Designing an antibody Fv against a helix-turn-helix protein

The target is a helix-turn-helix domain protein from Bacteroidota, or possibly one domain of it.

Target sequence: MLFNLIGKSMAKREKVNLNRLRIVLAEKNKTNRWLAEQLGVTEGTVSKWATNTHQPTLETLYQISVLFKIDIHDLIESTLPKK

The binding site spans two neighboring stretches of the target. In one, a helix carrying W34, E37, Q38 and L39 runs into a loop at G40. In the other, T57 leads into a helix presenting polar E59 and Q63 beside the more hydrophobic Y62, V66 and L67.

Starting design: VH: QVQLVQSGAEVKKPGSSVKVSCKASGGNITVFANSWVRQAPGQGLEWMGWILLLLGKTNYAQKFQGRVIITADESSNTAYMELNSLKSEDTAVYYCAKAVLLFPPGSSGYRVTYINIWGQGTMVTVSS VL: DIVLTQTPLSLPVSLGDQASISCRSSQSLLGSDGDNYLHWYLQKPGQSPKLLIYKASNRYSGVPDRFSGSGSGTDFTLKISRVEAEDLGVYFCSQTLNPERITFGAGTKLELK

Predicted complex (target, then binder):
Amino acid sequence: MLFNLIGKSMAKREKVNLNRLRIVLAEKNKTNRWLAEQLGVTEGTVSKWATNTHQPTLETLYQISVLFKIDIHDLIESTLPKK
Amino acid sequence: QVQLVQSGAEVKKPGSSVKVSCKASGGNITVFANSWVRQAPGQGLEWMGWILLLLGKTNYAQKFQGRVIITADESSNTAYMELNSLKSEDTAVYYCAKAVLLFPPGSSGYRVTYINIWGQGTMVTVSS
Amino acid sequence: DIVLTQTPLSLPVSLGDQASISCRSSQSLLGSDGDNYLHWYLQKPGQSPKLLIYKASNRYSGVPDRFSGSGSGTDFTLKISRVEAEDLGVYFCSQTLNPERITFGAGTKLELK
């Protein structure tokens, strides 16, 4: 693996979203406003999370996972390639 | 919208107990602290305690320690406050409330903070 | 317990006046995260309290911009730039710096002269 990195030019490391909150909100048919109301935070805070401009803490992701009754992993972008 | 709907008014005798219910709708009672605040007629607000199911924590104000029991049932999305050994000075409106739970960055701790949603209140009258 | 002292306890006003309410804490409410855990509520007659300002200076959603909060540490102020009839009622400050010992001020009644 390390030897494969030596021979490559600049990797295509585009901007990578770290959280999947926008996707989960869409899948659950919920708005940023709805989540903001549930958590008692501002809609602007949720918007920054959904755009990956800011990240929620892991504990906040845990809270959201319990709220939606989903695995916390569903809220975090996979770092492994998919076929 | 999150809404908190409380059980109806009660008239109690001294020495008895009261149990007030608080049903959440449009939200999940597990992810916020359910806080209880009372107000005697013409008086100010007095915090009694809260329960936080997410972290398995309950806290009571020292004044009520040993007399108050706060519980919650995830399946019915309902919290309860029970006050025992009632006295005439316990005559008050009892509010359930949604207290915001925050996890500040750079801390392993949590914070139960401001109340953003209040129930309609339950009048409890204690008289002989 | 953290004691919150509100002044004045009664504030008579005319509509359109500016109003200012003080809340003084027996100890600093500045958290290690740099936020002040002091909040303001309004209770109109016959109603439940409603949140106005959280963490000293943040207006809650739907609260008019004539309401503003300021202060840090031990001294906090709520201001109403132009009092309207719907603003009448009792204002409470509350602290959650210690969430195991939450306390309220005694209240300030905003009323017509």

Numbering is sequential along each chain, and binder residues are marked VH or VL. At the start, CDR-H1 and CDR-H2 cover the region around target V66, while CDR-H3 reaches target G40, T57 and E59. All structures and outcomes here are computed predictions that no experiment has tested.

Round 1. Adding VH L101T and VL Y54T to the starting design should make binding much weaker. VH L101 only brushes target L39 and Q63, and the framework residue VL Y54 grazes target T42. The variant has no reliable docked position. Such light contacts hardly explain the loss, though smaller side chains might support the binding loops less well. Both changes are dropped.

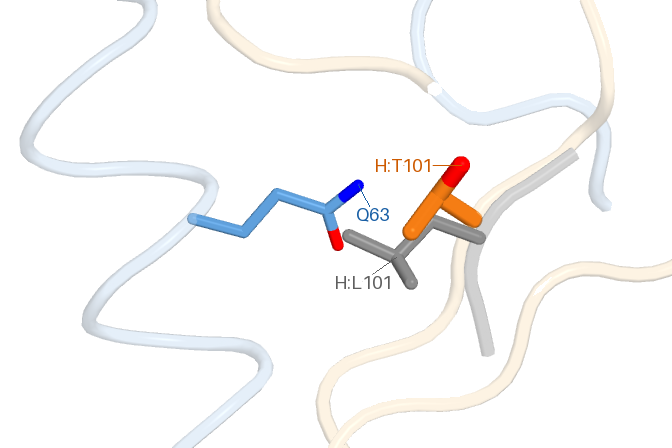
VH L101T near target Q63, laid onto the earlier pose, with the old side chain gray, the new one orange and the target blue. Only one of the repeated predictions is pictured each time, with dashes for its possible hydrogen bonds; some don't hold up in repeat predictions, and the text doesn't count them.

Round 2. The combination of VH V100L, F103W and Y114L likely makes a far looser binder than the starting design. Originally, VH V100 rests on target G40, VH Y114 hydrogen-bonds to that glycine's backbone, and VH F103 lies against target E59 and Q63. Leucine lacks tyrosine's hydroxyl, and tryptophan may be too bulky, but the new pose is too uncertain to show either effect. None is kept.

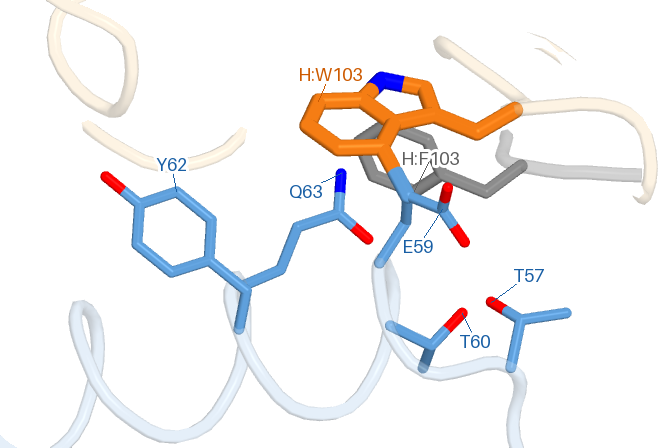
VH F103W beside target T57, E59, Y62 and Q63.

Round 3. Taken together, VH F103T, P104T and Y114R are predicted to disfavor binding strongly. They remove the ring against target E59 and Q63, a proline skimming target T57, and the tyrosine bonded to target G40. No dependable pose emerges. CDR-H3 plausibly loses both packing surface and stiffness, and the starting design stays.

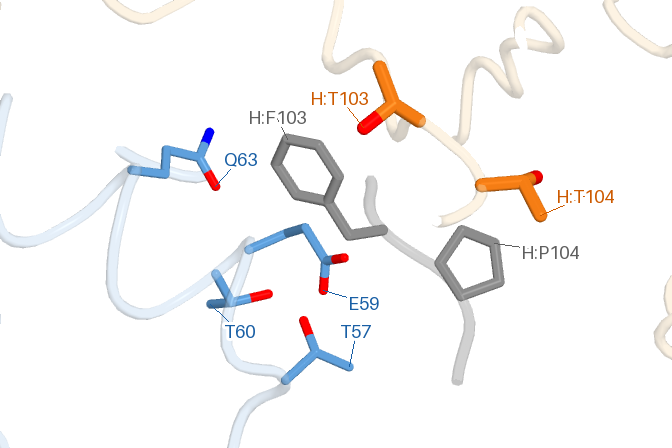
VH F103T and P104T, laid onto the earlier pose, with target T57, E59 and Q63.

Round 4. Introducing VH G27S and F103M should weaken binding greatly. VH G27 has only a glancing contact with target Q38, but glycine permits backbone shapes that serine may resist. Methionine is hydrophobic, yet lacks the flat face that VH F103 presents to target E59 and Q63. The variant cannot be placed with confidence and is set aside.

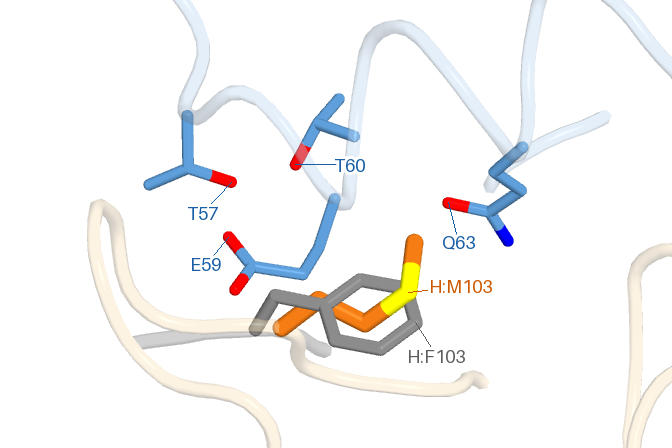
VH F103M, superimposed on the earlier pose, near target T57, E59 and Q63.

Round 5. VH G26D and T30V with VL Y37E likely give a tighter binder than the starting design. Where VH G26 bonded through its backbone to target Q38, aspartate lies against target W34 and hydrogen-bonds to it, a natural pairing of carboxylate and indole NH. VH V30 keeps threonine's contact with target V66, offering a methyl in place of a hydroxyl. Nearby, VH N28 gains a hydrogen bond to the backbone of target V66 and settles against target L67. VL position 37 has no lasting contact before or after. The credit cannot be divided, and all three changes enter the best design so far.

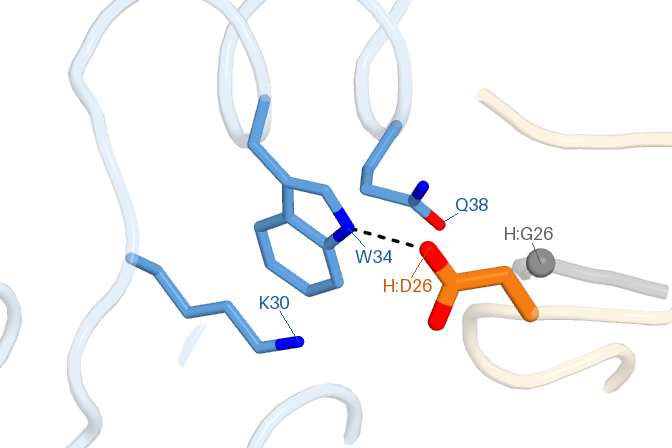
VH G26D with target K30, W34 and Q38.

Round 6. As a pair, VH G27R and P105R are predicted to disfavor binding heavily. VH G27 sits at the fringe of target W34, Q38 and L67, and VH P105 rests on target T57. Long, charged arginines may crowd these spots or reshape the loops, although no trustworthy pose shows how. The round 5 design stands.

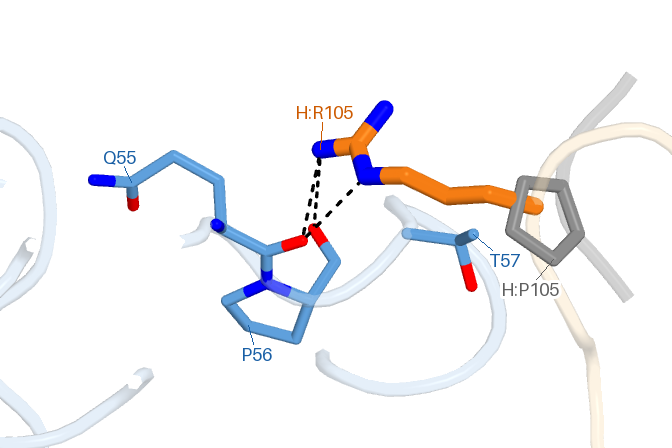
VH P105R beside target Q55, P56 and T57.

Round 7. Adding VH V100I and N116D should make binding tighter. Isoleucine keeps valine's branched shape and its contact with target G40, and its extra carbon extends the packing to target L39. VH N116 lightly touches target E37 and G40, whereas aspartate grazes only E37. The added hydrophobic contact is the more visible explanation, though it is not tested alone. VH D26 also gains a backbone hydrogen bond to target Q38. Both changes are carried forward.

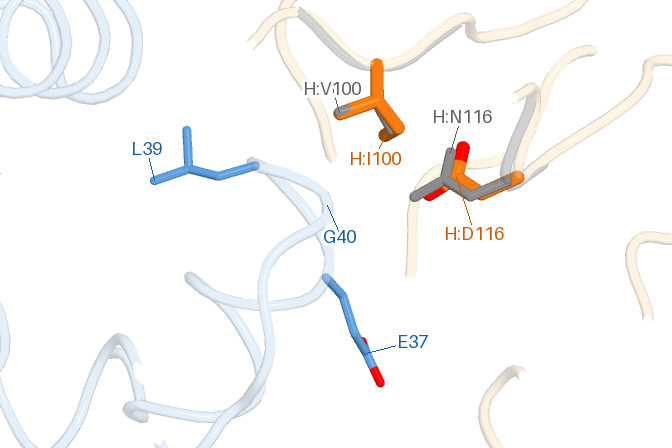
VH V100I and N116D with target E37, L39 and G40.

Round 8. VH I100D with F103D likely makes a much looser binder than the best design so far. VH I100 covers target L39 and G40, while VH F103 lies on target E59 and Q63 and now bonds through its backbone to target T57. The variant finds no convincing pose. Burying carboxylates is costly, and target E59 may repel a nearby aspartate. Neither change is kept.

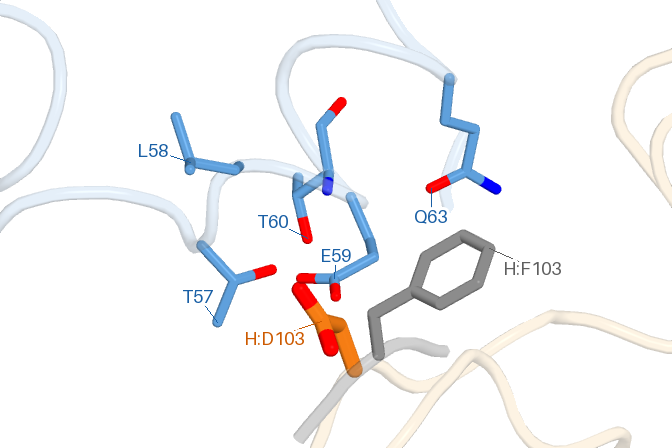
VH F103D, laid onto the earlier pose, with target T57, E59 and Q63.

Round 9. Taken together, VH G27P and Y114L appear to lower predicted binding sharply. Proline restricts the backbone where glycine just reaches target Q38, and leucine cannot reproduce the tyrosine's hydrogen bond to target G40. Either could matter, and the new contacts are too uncertain to read. The round 7 design remains.

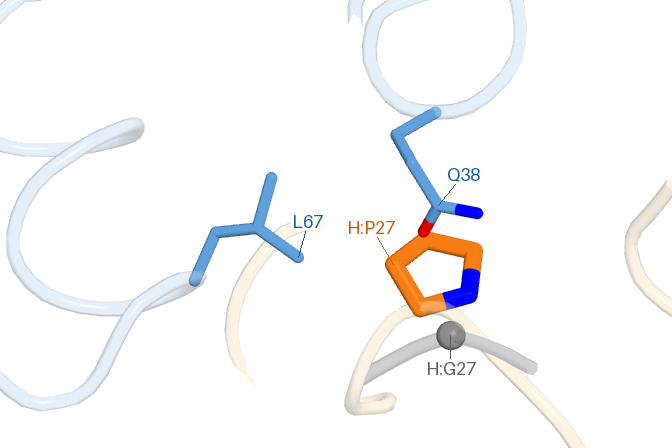
VH G27P, superimposed on the earlier pose, near target Q38 and L67.

Round 10. Introducing VH N28M and Y114M should make binding far weaker. VH M28 still touches target L67 but loses asparagine's bond to the backbone of target V66. VH M114 has no stable contact where tyrosine held target G40. VH D26 also loses its bonds to target W34 and Q38, and VH V31 leaves target L67. Hydrophobic bulk seems a poor substitute for these polar links, and the pair is discarded.

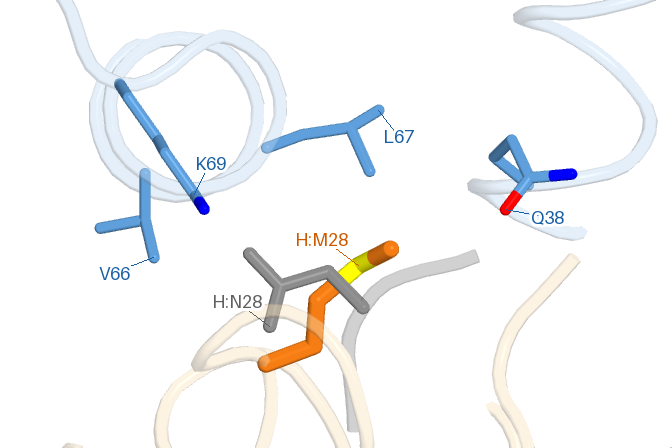
VH N28M among target Q38, V66, L67 and K69.

Round 11. VH G27P with F103Y likely loosens binding greatly relative to the best design so far. Tyrosine preserves phenylalanine's contacts with target T57, E59 and Q63. Proline presses on target L67, where glycine only skimmed target Q38. CDR-H1 gains packing on target Y62 and V66, but VH D26 and N28 lose their hydrogen bonds. This suggests a distorted CDR-H1, without clearing the tyrosine. Both changes are dropped.

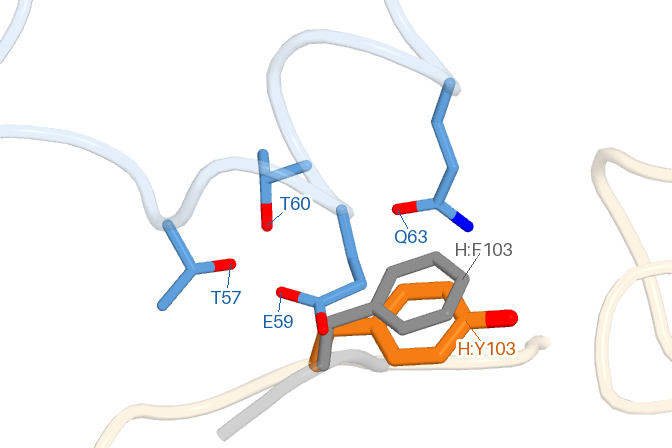
VH F103Y beside target T57, E59, T60 and Q63.

Round 12. As a group, VH N28Y, L102S and D116N are predicted to disfavor binding strongly. VH Y28 spreads over target V66, L67 and K69 but gives up the bond to the V66 backbone. VH S102 loses leucine's faint contacts with target L39, G40 and V41. The backbone bonds from VH L54 to target Y62 and VH F103 to target T57 also disappear. There are gains: VH N116 bonds to the backbone of target E37, VL S61 bonds to target R33, and VH D26 forms a salt bridge with target K30 and leans on target W34. New contacts need not outweigh lost ones, and nothing is retained.

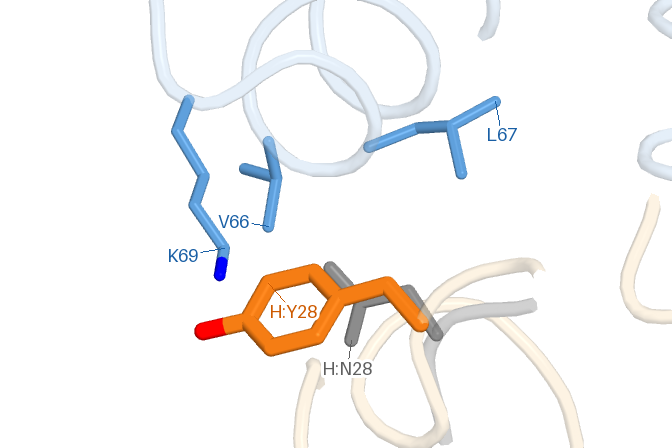
VH N28Y with target V66, L67 and K69.

Round 13. Adding VH L54W, I100P and Y114L should weaken binding severely. VH L54 fits against target Y62, Q63 and V66, where tryptophan may lack room. Proline could bend CDR-H3 away from target L39 and G40, and leucine removes the hydroxyl that bonds to G40. Without a reliable pose these remain inferences. The round 7 design stays.

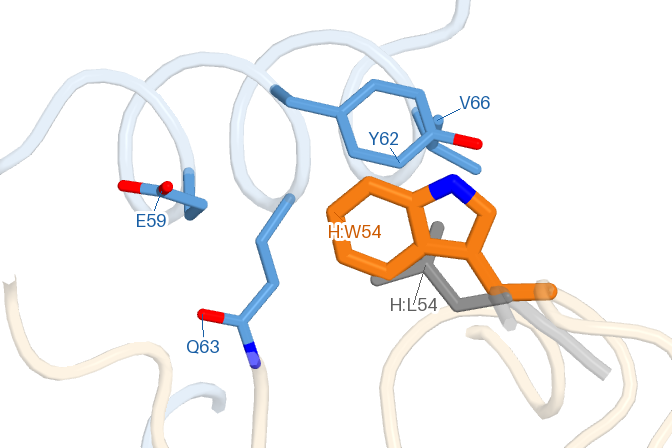
VH L54W, laid onto the earlier pose, near target Y62, Q63 and V66.

Round 14. VH N28I with K98Y likely makes a looser binder than the best design so far. Isoleucine only grazes target V66 and L67, losing asparagine's hydrogen bond. Lysine's amino group suits the backbone carbonyls of target E37 and Q38 at the helix end, whereas tyrosine finds no lasting contact. The binder shifts: VH D26 trades target W34 and Q38 for a salt bridge with target K69, and VH V30 meets target Y62 as VH L54 loses its bond there. Neither change is adopted.

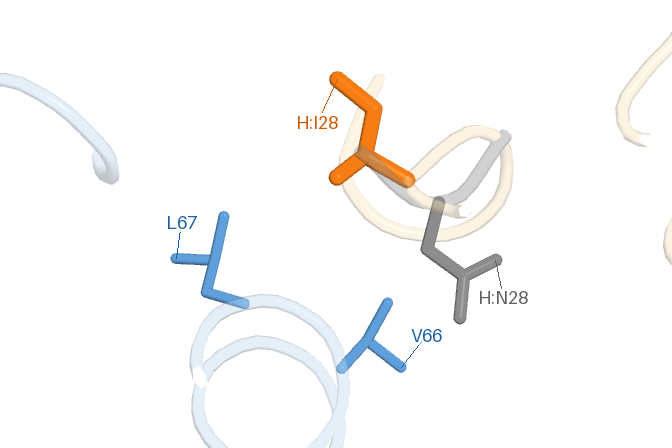
VH N28I near target V66 and L67, with the old binder laid onto the new pose.

Round 15. Taken together, VH N28S, V30T and I100V appear to reduce predicted binding greatly. Serine, perhaps too short, makes no bond to the backbone of target V66. The other changes restore starting residues: threonine still meets target V66, while valine covers target L39 without G40. VH F103 also loses its bond to target T57. The set is rejected.

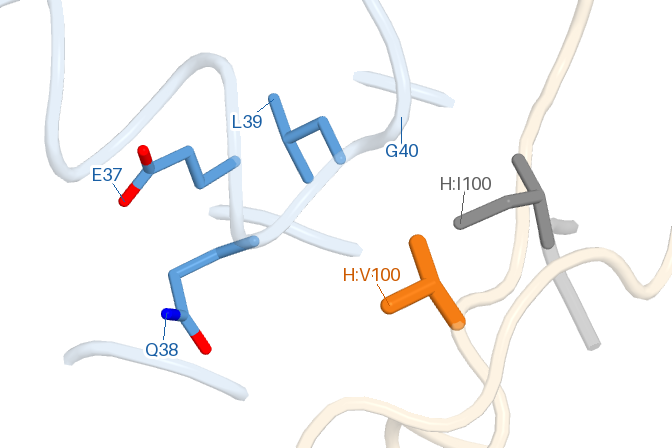
VH I100V beside target E37, Q38, L39 and G40.

Round 16. Introducing VH V31K and P104Y should make binding much weaker. VH V31 nestles among target Q63, V66 and L67, a largely hydrophobic spot that probably suits lysine's charge poorly. VH P104 scarcely reaches target T57 but may shape CDR-H3. The variant has no well-defined pose and is not kept.

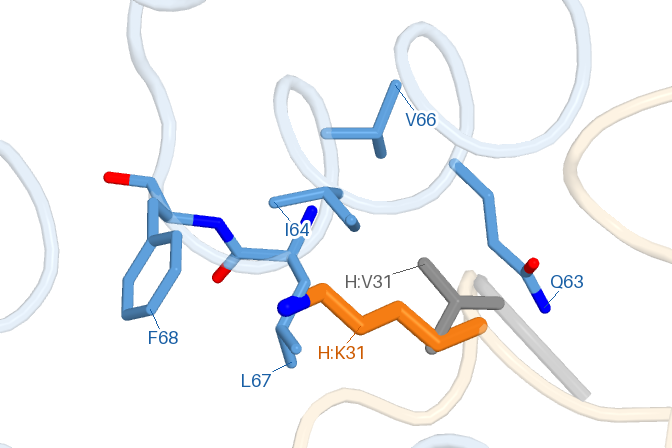
VH V31K, superimposed on the earlier pose, with target Q63, V66 and L67.

Round 17. VH V31I with S107V likely makes a tighter binder than the best design so far. Isoleucine retains valine's backbone bond to target Q63 and its packing against target Q63, V66 and L67, perhaps filling the space more fully. VH position 107 has no persistent contact in either form, so the contacts do not establish the cause. Both changes are kept.

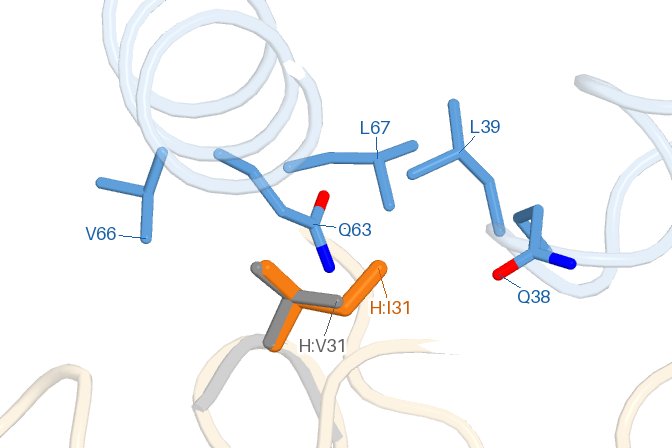
VH V31I among target Q38, L39, Q63, V66 and L67.

The round 17 design is the best overall, carrying VH G26D, T30V, V31I, V100I, S107V and N116D with VL Y37E. It is predicted to bind far better than the start, with moderate confidence in the modelled interface.

Final design: VH: QVQLVQSGAEVKKPGSSVKVSCKASDGNIVIFANSWVRQAPGQGLEWMGWILLLLGKTNYAQKFQGRVIITADESSNTAYMELNSLKSEDTAVYYCAKAILLFPPGVSGYRVTYIDIWGQGTMVTVSS VL: DIVLTQTPLSLPVSLGDQASISCRSSQSLLGSDGDNELHWYLQKPGQSPKLLIYKASNRYSGVPDRFSGSGSGTDFTLKISRVEAEDLGVYFCSQTLNPERITFGAGTKLELK

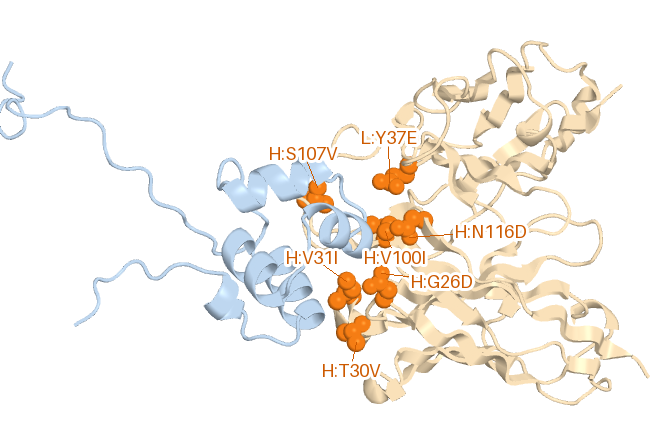
The final complex, with the target pale blue, the binder pale orange and side chains that differ from the start as orange spheres.

The predictions favor an interface carried mostly by VH, with branched hydrophobic side chains on the target's nonpolar patches. VH V30, I31 and L54 cover the surface formed by target Y62, Q63, V66 and L67, and VH I100 covers target L39 and G40. VH F103 lays its ring against target E59 and Q63, with VH P105 on target T57.

Around this packing, they favor well-placed hydrogen bonds. Aspartate at VH 26 pairs with target W34. Three side chains address the target's backbone: VH N28 at V66, VH K98 at E37 and Q38, and VH Y114 at G40. The binder's own backbone bonds to target Q38, T57 and Q63, and VL S61 reaches target R33.

The predictions argue against placing charge at VH 31, 100 or 103, or trading the polar links for hydrophobic bulk. Every variant replacing VH G27, N28, F103, Y114 or a CDR-H3 proline also fares worse. Since all changes arrive in combination, each positional preference is an inference, but the pattern favors modest additions of hydrophobic surface that preserve loop shape and the hydrogen bonds to the target's backbone.